Client: The site that interests me centres on a loop proline, set between an isoleucine and a glutamate, in an HTH merR-type domain-containing protein from Desulfobacterales.

The target sequence is: MNKQTYSIGDASKKTGVSLKKLRSWESRYIPEPERIVCGERSYRRYTQDQIYLIIKIKEYQDMGFLLPVAVKKANEDISRQEPKAE

My starting nanobody is: QVQLQESGGGLVQAGGSLRLSCATSTHSFSRYEFAWFRQAPGKEREFVAVLRSDGSSTDYANSVKNRFTISRDNAKNTVYLQMNSLKPEDTAVYYCAATLGPYSPRGMEIAANWGQGTQVTVSS

Backbone model:
Amino acid sequence: MNKQTYSIGDASKKTGVSLKKLRSWESRYIPEPERIVCGERSYRRYTQDQIYLIIKIKEYQDMGFLLPVAVKKANEDISRQEPKAE
Amino acid sequence: QVQLQESGGGLVQAGGSLRLSCATSTHSFSRYEFAWFRQAPGKEREFVAVLRSDGSSTDYANSVKNRFTISRDNAKNTVYLQMNSLKPEDTAVYYCAATLGPYSPRGMEIAANWGQGTQVTVSS
Repeated sequence: MNKQTYSIGDASKKTGVSLKKLRSWESRYIPEPERIVCGERSYRRYTQDQIYLIIKIKEYQDMGFLLPVAVKKANEDISRQEPKAE
Repeated sequence: QVQLQESGGGLVQAGGSLRLSCATSTHSFSRYEFAWFRQAPGKEREFVAVLRSDGSSTDYANSVKNRFTISRDNAKNTVYLQMNSLKPEDTAVYYCAATLGPYSPRGMEIAANWGQGTQVTVSS
């Protein structure tokens, strides 16, 4: 099964959300991404589901919703669609 | 959408115990993180406990540590909160919350699916 993950740079490009915003949204507005360790550094890895959530948040923001409301609406959309069991 | 229903609340004497249950309706129970929050009259809702989607990683508010235990039964799609050594300050409405992925308690206030709550009253 393909478990593609994305760097924060790729996530920013795919979602249209800046790197700074992705970092500032972490844990409060988007789920905390997994991190992988390479030497002394760790790097964020976003799943496809997380990318989709961020896209939905951005879409609601573009409609004029404040960030907390956009987050709530995006999560409601995802909950309604429930992912397939693995 | 995930539906959550809390039960098991009631009136209990200080020093007593209760077990709360949160029944869920979801095809993806094992993918959710679950938490308990509580809200006393006139206070903001506060974090109590979280159980990560790995089924074993937990964290607790300092005020309930070593007295409360969160657990889950995957076969019954149910989350539990075992509350021991209850104190009058534990009196609150207790809410079950579910998220897909790790959030801080403040993030859960925005992102989570919530139950309707169950009242716990601890008398002296």

Consultant: That is the target's Pro31. The nanobody's CDR3 lies along its loop, while CDR1 reaches target Glu82 and Pro83. Numbering is sequential along each chain and follows no antibody scheme. Every structure and binding effect here is a computed best guess, not a measurement. Each round is compared with the incumbent, the best design so far.

Client: Would mutating binder Ala111 to Ser tighten or loosen the grip on the target?

Consultant: The alanine grazes target Val71 and Asn75. The mutation is predicted to loosen the grip greatly, leaving no reliable binding pose. A hydroxyl may be costly beside the valine if it sheds water without finding a partner.

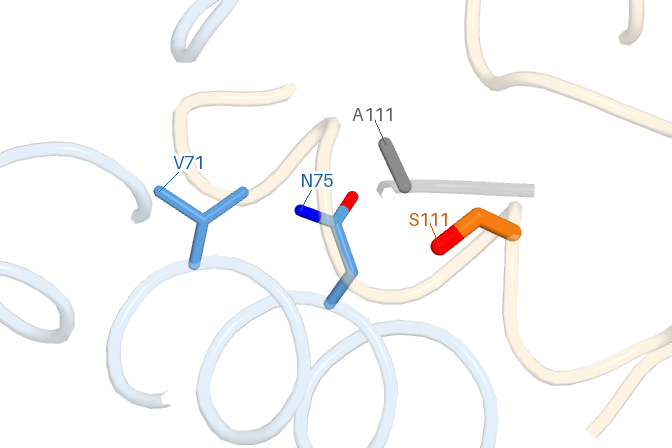
Binder Ala111 to Ser is overlaid on the earlier pose, with the old side chain gray, the new one orange, and target Val71 and Asn75 blue. Each close-up shows one of several predicted models, with close polar atoms joined by dashes; the text counts only contacts that most of the models share.

Client: Does binding survive Ser104 to Gln intact?

Consultant: This CDR3 serine rests against target Ser27, hydrogen bonding to its backbone through both backbone and side chain. No, predicted binding weakens sharply, and no convincing complex emerges. Glutamine is probably too long for such a close approach.

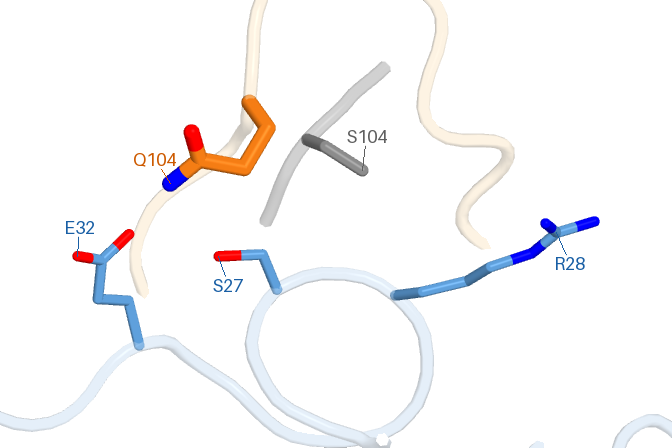
Binder Ser104 to Gln is overlaid on the earlier pose near target Ser27, Arg28 and Glu32.

Client: I'm planning to introduce Ile110 to Val. What happens to binding?

Consultant: The isoleucine sits on a hydrophobic patch of target Tyr29, Pro68 and Val71. Modelled binding decreases steeply, and the nanobody's placement becomes uncertain. Valine is just one carbon smaller, but it may lack the reach this patch needs.

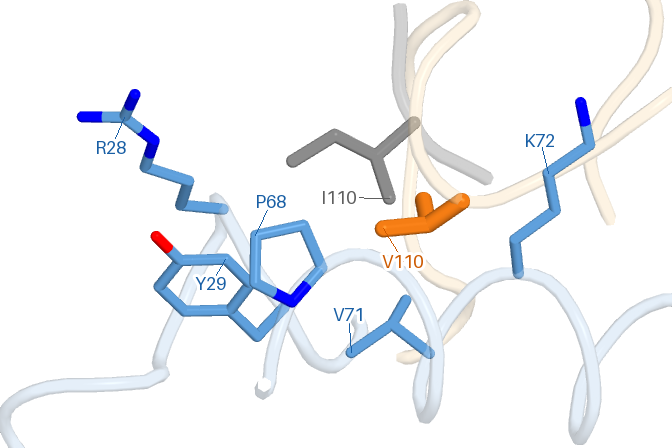
Binder Ile110 to Val is overlaid on the earlier pose near target Tyr29, Pro68 and Val71.

Client: Would the Ser104 to Tyr variant be preferred over the incumbent?

Consultant: This again replaces the serine bonded to target Ser27. No, the incumbent is predicted to bind far better, and the variant has no dependable pose. Tyrosine keeps a hydroxyl but holds it beyond a bulky ring, so, as with glutamine, I suspect crowding.

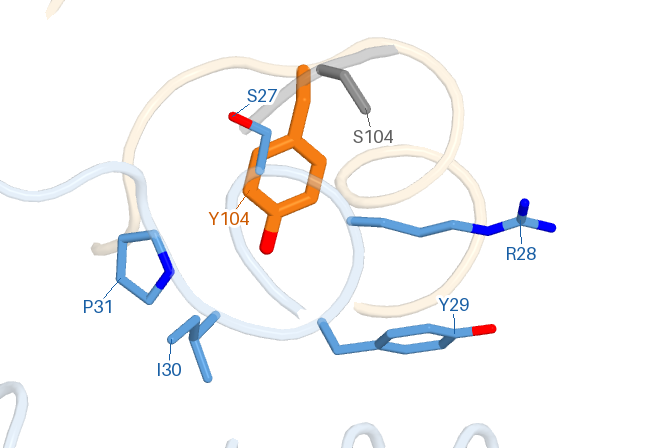
Binder Ser104 to Tyr is overlaid on the earlier pose along target Ser27 through Pro31.

Client: Would Ala111 to His tighten or loosen the grip?

Consultant: The alanine's methyl only just reaches target Val71 and Asn75. Expect a much looser grip, with no trustworthy pose. Both serine and histidine add size and polarity, and either property could be unwelcome against this helix.

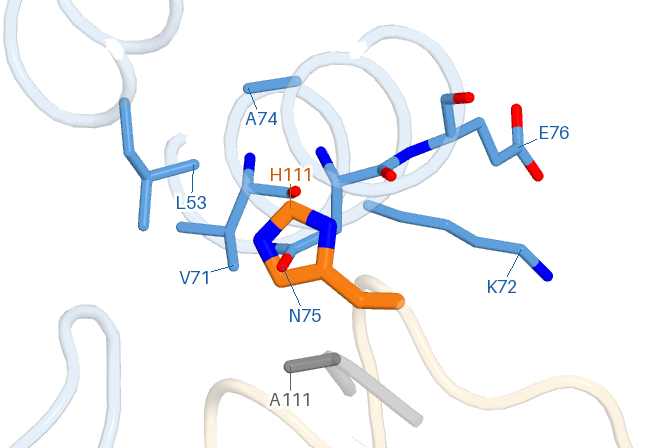
Binder Ala111 to His is overlaid on the earlier pose near target Leu53, Val71 and Asn75.

Client: Does binding survive Tyr103 to Asp intact?

Consultant: This CDR3 ring lies against target Ile30 and Pro31. No, computed binding weakens. The nanobody adopts a different pose, in which the aspartate makes no lasting contact. A short, charged side chain is probably a poor cover for that nonpolar surface.

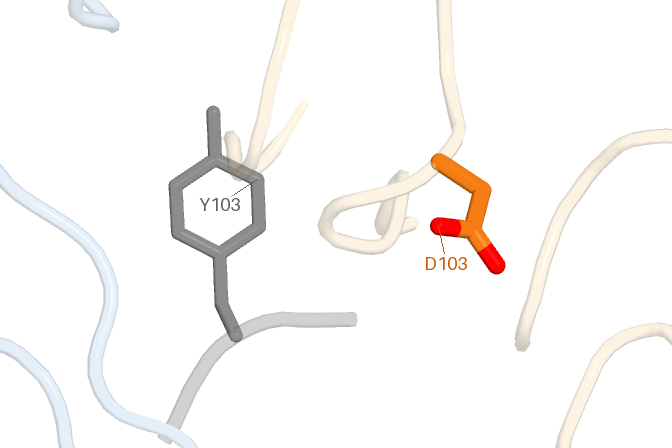
Binder Tyr103 to Asp is shown with the old binder overlaid on the new pose.

Client: Suppose I introduce Tyr32 to Gly in the binder. What happens?

Consultant: That CDR1 tyrosine only brushes target Ser79. Predicted binding decreases greatly, and no clear pose remains. So faint a contact doesn't explain the loss. The ring may support the binder's own loops, which glycine would leave more mobile.

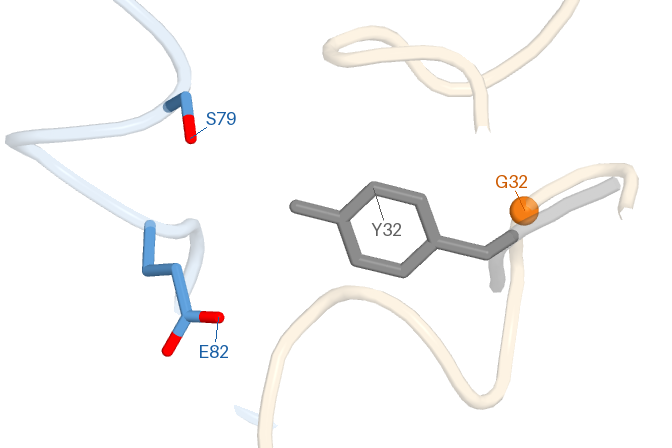
Binder Tyr32 to Gly is overlaid on the earlier pose near target Ser79 and Glu82.

Client: Would Tyr103 to Asn be preferred over the incumbent for engaging the target?

Consultant: This is the ring on target Ile30 and Pro31 again. No, the incumbent is expected to bind far better, and the variant cannot be placed with confidence. Asparagine is neutral, which suggests that losing the tyrosine matters more than aspartate's charge does.

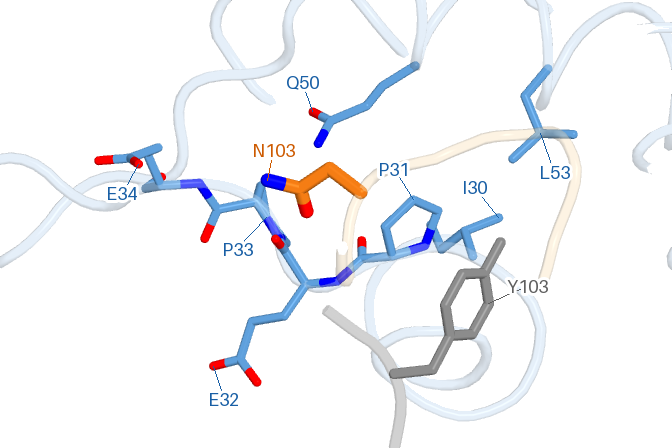
Binder Tyr103 to Asn is overlaid on the earlier pose near target Ile30, Pro31 and Glu32.

Client: Would Gly101 to Phe tighten or loosen the grip?

Consultant: This CDR3 glycine makes only glancing contact with target Pro31. The predicted grip tightens, and the variant becomes the incumbent. The new ring nestles against target Pro31, Asp49, Gln50, Leu53 and Ile78, probably filling a partly hydrophobic hollow that glycine leaves empty.

Other contacts shift too. Binder Tyr32 gains a hydrogen bond to target Glu82, while binder Pro102 and Tyr103 settle against target Pro31 and Tyr29, respectively. Binder His27 loses its backbone hydrogen bond to target Glu82, and binder Arg31 its salt bridge to target Asp49. The gains apparently outweigh those losses.

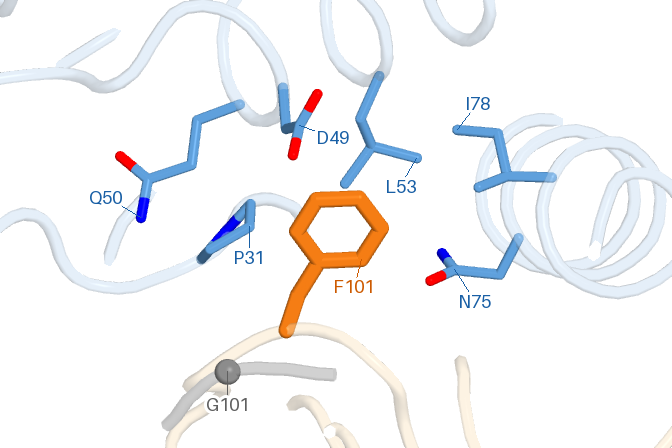
Binder Gly101 to Phe is shown among target Pro31, Asp49, Gln50, Leu53 and Ile78.

Client: With Phe101 carried forward, does binding survive Arg106 to Glu intact?

Consultant: This CDR3 arginine sits near another positive charge, target Arg28. Yes, predicted binding is intact but no better, so the incumbent stays. The glutamate merely skims Arg28, and binder Gln1 picks up contact with target Ser79. Reversing a charge can relieve repulsion, but no salt bridge forms here, and water may already screen the two arginines.

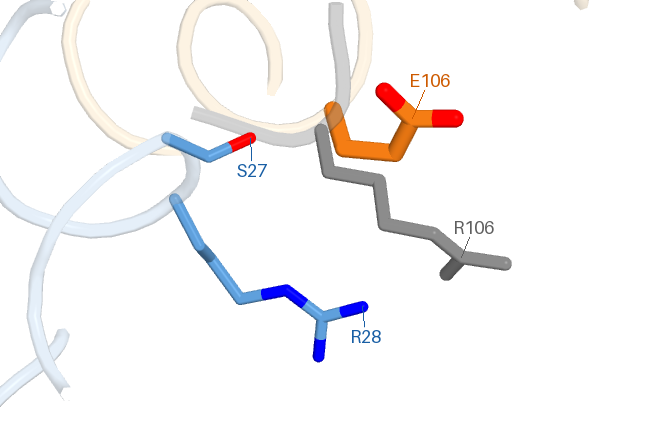
Binder Arg106 to Glu is shown beside target Ser27 and Arg28.

Client: I'm planning to introduce Pro102 to Arg. What happens to binding?

Consultant: The proline leans on target Pro31 and shares a backbone hydrogen bond with target Glu32. Predicted binding increases greatly, so the incumbent now carries both Phe101 and Arg102. The arginine keeps the backbone bond and lies against Glu32. Positive charge may suit that acidic neighbour, although no salt bridge appears, and removing proline may let the loop relax. The contacts alone don't account for so large a gain.

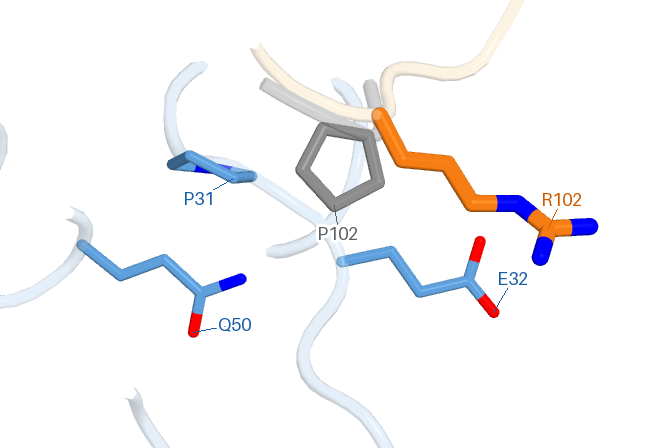
Binder Pro102 to Arg is shown with target Pro31, Glu32 and Gln50.

Client: On this background, would Arg106 to Glu be preferred over the incumbent?

Consultant: Binder Arg106 still lies close to target Arg28. No, neither is predicted to bind better, and the arginine stays. Glutamate again hardly reaches Arg28, while binder Ser28 gains a hydrogen bond to the backbone of target Pro83. The like charges seem to cost little.

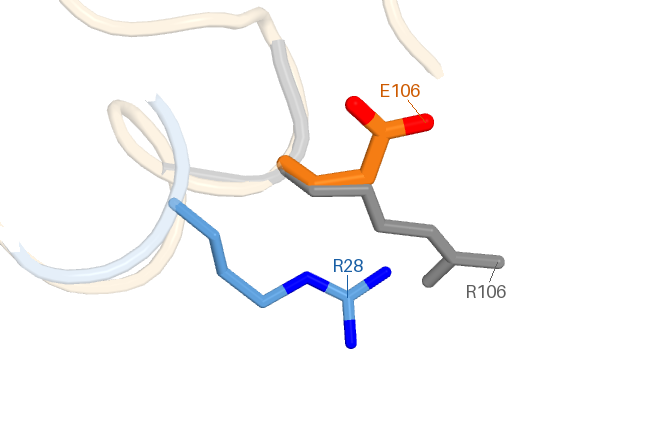
Binder Arg106 to Glu is shown next to target Arg28.

Client: Would Leu100 to Pro tighten or loosen the grip?

Consultant: This CDR3 leucine lightly touches target Ile78, Ser79 and Glu82. Neither, by the prediction, so the incumbent stands. Proline has no persistent target contact. Binder Tyr103 also loses its packing against target Asn75, and binder Ala112 its backbone hydrogen bond to target Lys72. These contacts appear to bear little load.

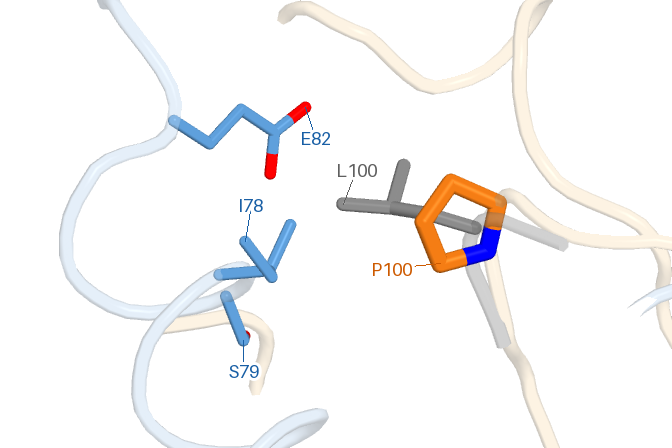
Binder Leu100 to Pro is shown near target Ile78, Ser79 and Glu82.

Client: Does binding survive Ser104 to Gly intact?

Consultant: The serine still holds target Ser27 with both hydroxyl and backbone. Yes, modelled binding is about the same, and the incumbent keeps serine. Glycine hydrogen bonds to Ser27 through its backbone alone, while binder Tyr103 stops packing against target Asn75. Set beside glutamine and tyrosine, though those belong to the starting background, this suggests that small size and backbone pairing matter more than the hydroxyl.

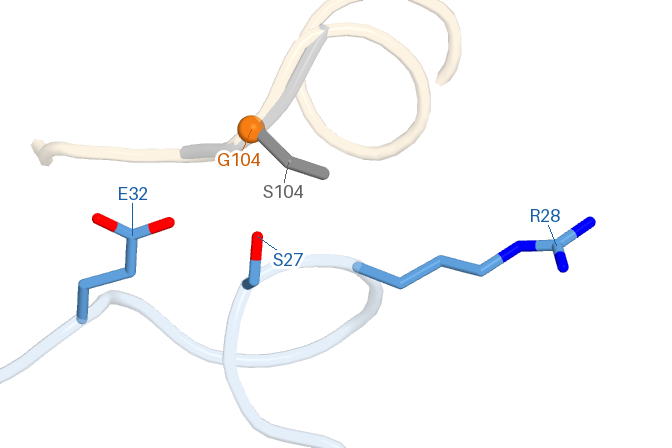
Binder Ser104 to Gly is shown with target Ser27, Arg28 and Glu32.

Client: What happens to binding if I introduce Arg106 to His?

Consultant: The arginine's notable neighbour remains target Arg28. Computed binding decreases sharply, with no credible pose. The contacts don't explain this. Since glutamate is tolerated, simply losing arginine's charge is unlikely to be the cause, though the ring might disturb the loop.

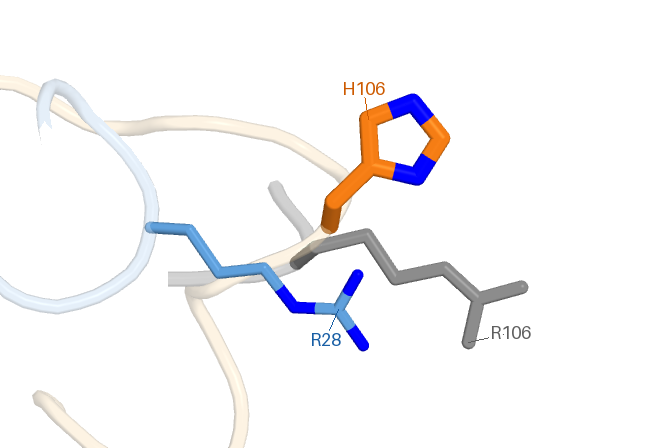
Binder Arg106 to His is overlaid on the earlier pose beside target Arg28.

Client: Would the Thr26 to Ser variant be preferred over the incumbent?

Consultant: This CDR1 threonine hydrogen bonds to target Glu82. No, the two are expected to bind about equally, so threonine stays. Serine keeps a hydroxyl yet makes no consistent contact, which suggests that this bond is dispensable.

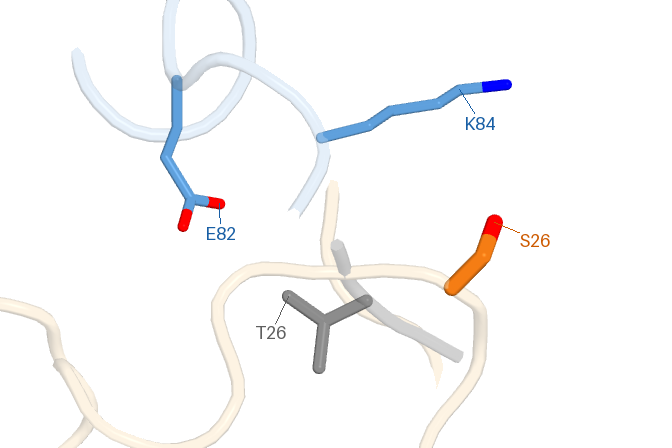
Binder Thr26 to Ser is shown near target Glu82 and Lys84.

Client: Would Tyr103 to Phe tighten or loosen the grip?

Consultant: In the incumbent, the tyrosine contacts target Arg28, Tyr29, Ile30, Pro31 and Asn75, and hydrogen bonds to Asn75. The predicted grip loosens drastically, leaving no reliable pose. Only the hydroxyl is removed, so a ring alone seems insufficient. The hydrogen bond may anchor it between the target's loop and helix.

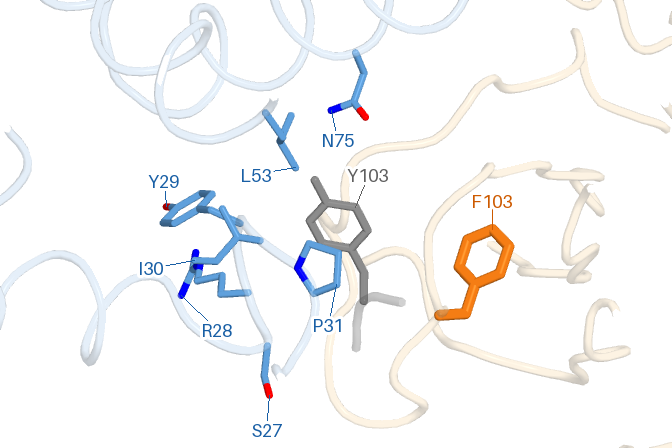
Binder Tyr103 to Phe is shown with target Tyr29, Ile30, Pro31 and Asn75.

Client: Does binding survive the binder's His27 to Phe intact?

Consultant: This CDR1 histidine skirts target Glu82, Pro83 and Lys84. Yes, it is predicted to stay level, leaving the incumbent in place. Phenylalanine finds no stable contact, so this side chain probably contributes little to the interface.

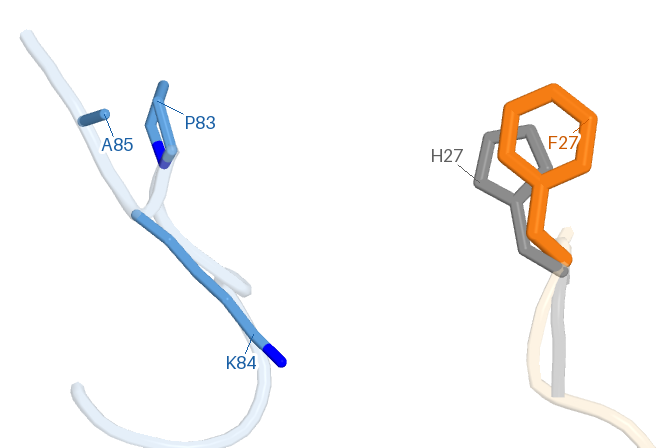
Binder His27 to Phe is shown near target Pro83, Lys84 and Ala85.

Client: I'm planning to introduce Ile110 to Glu. What happens to binding?

Consultant: The isoleucine still covers target Tyr29, Pro68 and Val71. Predicted binding stays put, as does the incumbent. Glutamate keeps contact with Pro68 and Val71 and forms a salt bridge with target Arg28. Binder Tyr103 gains a hydrogen bond to the backbone of target Tyr29 and trades packing against target Asn75 for Val71, while binder Ala112 loses its backbone bond to target Lys72.

Glutamate's methylenes may supply the reach that valine lacks, with the salt bridge offsetting lost hydrophobic contact. The backgrounds differ, however, so Phe101 and Arg102 may also make the binder more forgiving.

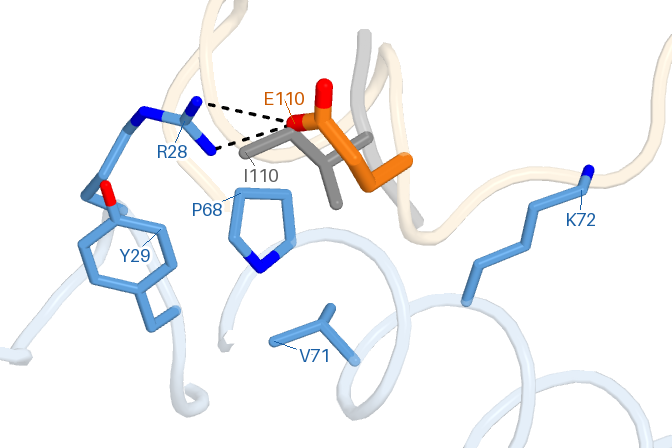
Binder Ile110 to Glu is shown among target Arg28, Tyr29, Pro68 and Val71.

Client: Which design comes out best overall?

Consultant: The one with Gly101 to Phe and Pro102 to Arg. It is predicted to bind far better than the start, with a confidently modelled interface.

Its sequence is: QVQLQESGGGLVQAGGSLRLSCATSTHSFSRYEFAWFRQAPGKEREFVAVLRSDGSSTDYANSVKNRFTISRDNAKNTVYLQMNSLKPEDTAVYYCAATLFRYSPRGMEIAANWGQGTQVTVSS

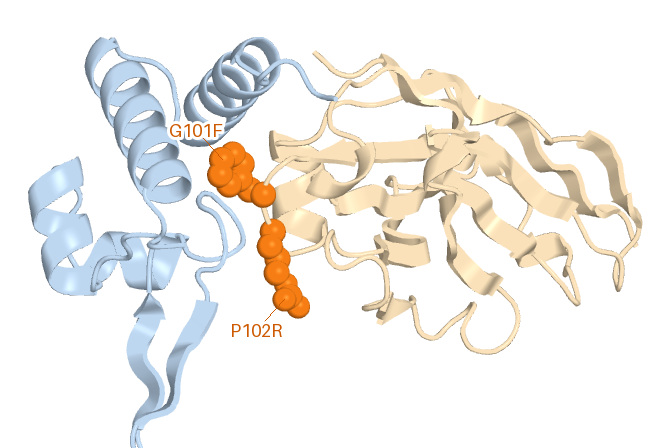
The whole final complex is shown with the target pale blue, the binder pale orange, and the side chains that differ from the start as orange spheres.

Client: So what does this target want from a binder?

Consultant: The predictions favor an interface carried by CDR3 around target Pro31. Binder Phe101 supplies a large hydrophobic ring reaching target Leu53 and Ile78. At binder position 102, arginine is favored over proline, with its backbone paired to target Glu32. Binder Tyr103 seems to need both ring and hydroxyl, and position 104 does best small, as serine or glycine bonded to target Ser27. Binder position 110 suits a side chain that reaches target Pro68 and Val71, either isoleucine or, in the improved background, glutamate.

Elsewhere in the binder, the predictions favor keeping Ala111 and Tyr32, light as their starting contacts look, and show no gain from the mutations at 26, 27 and 100 or from reversing the charge at 106. They argue against replacing Tyr103, adding bulk at 104, or placing glycine at 32, histidine at 106, valine at 110, or a larger, polar side chain at 111.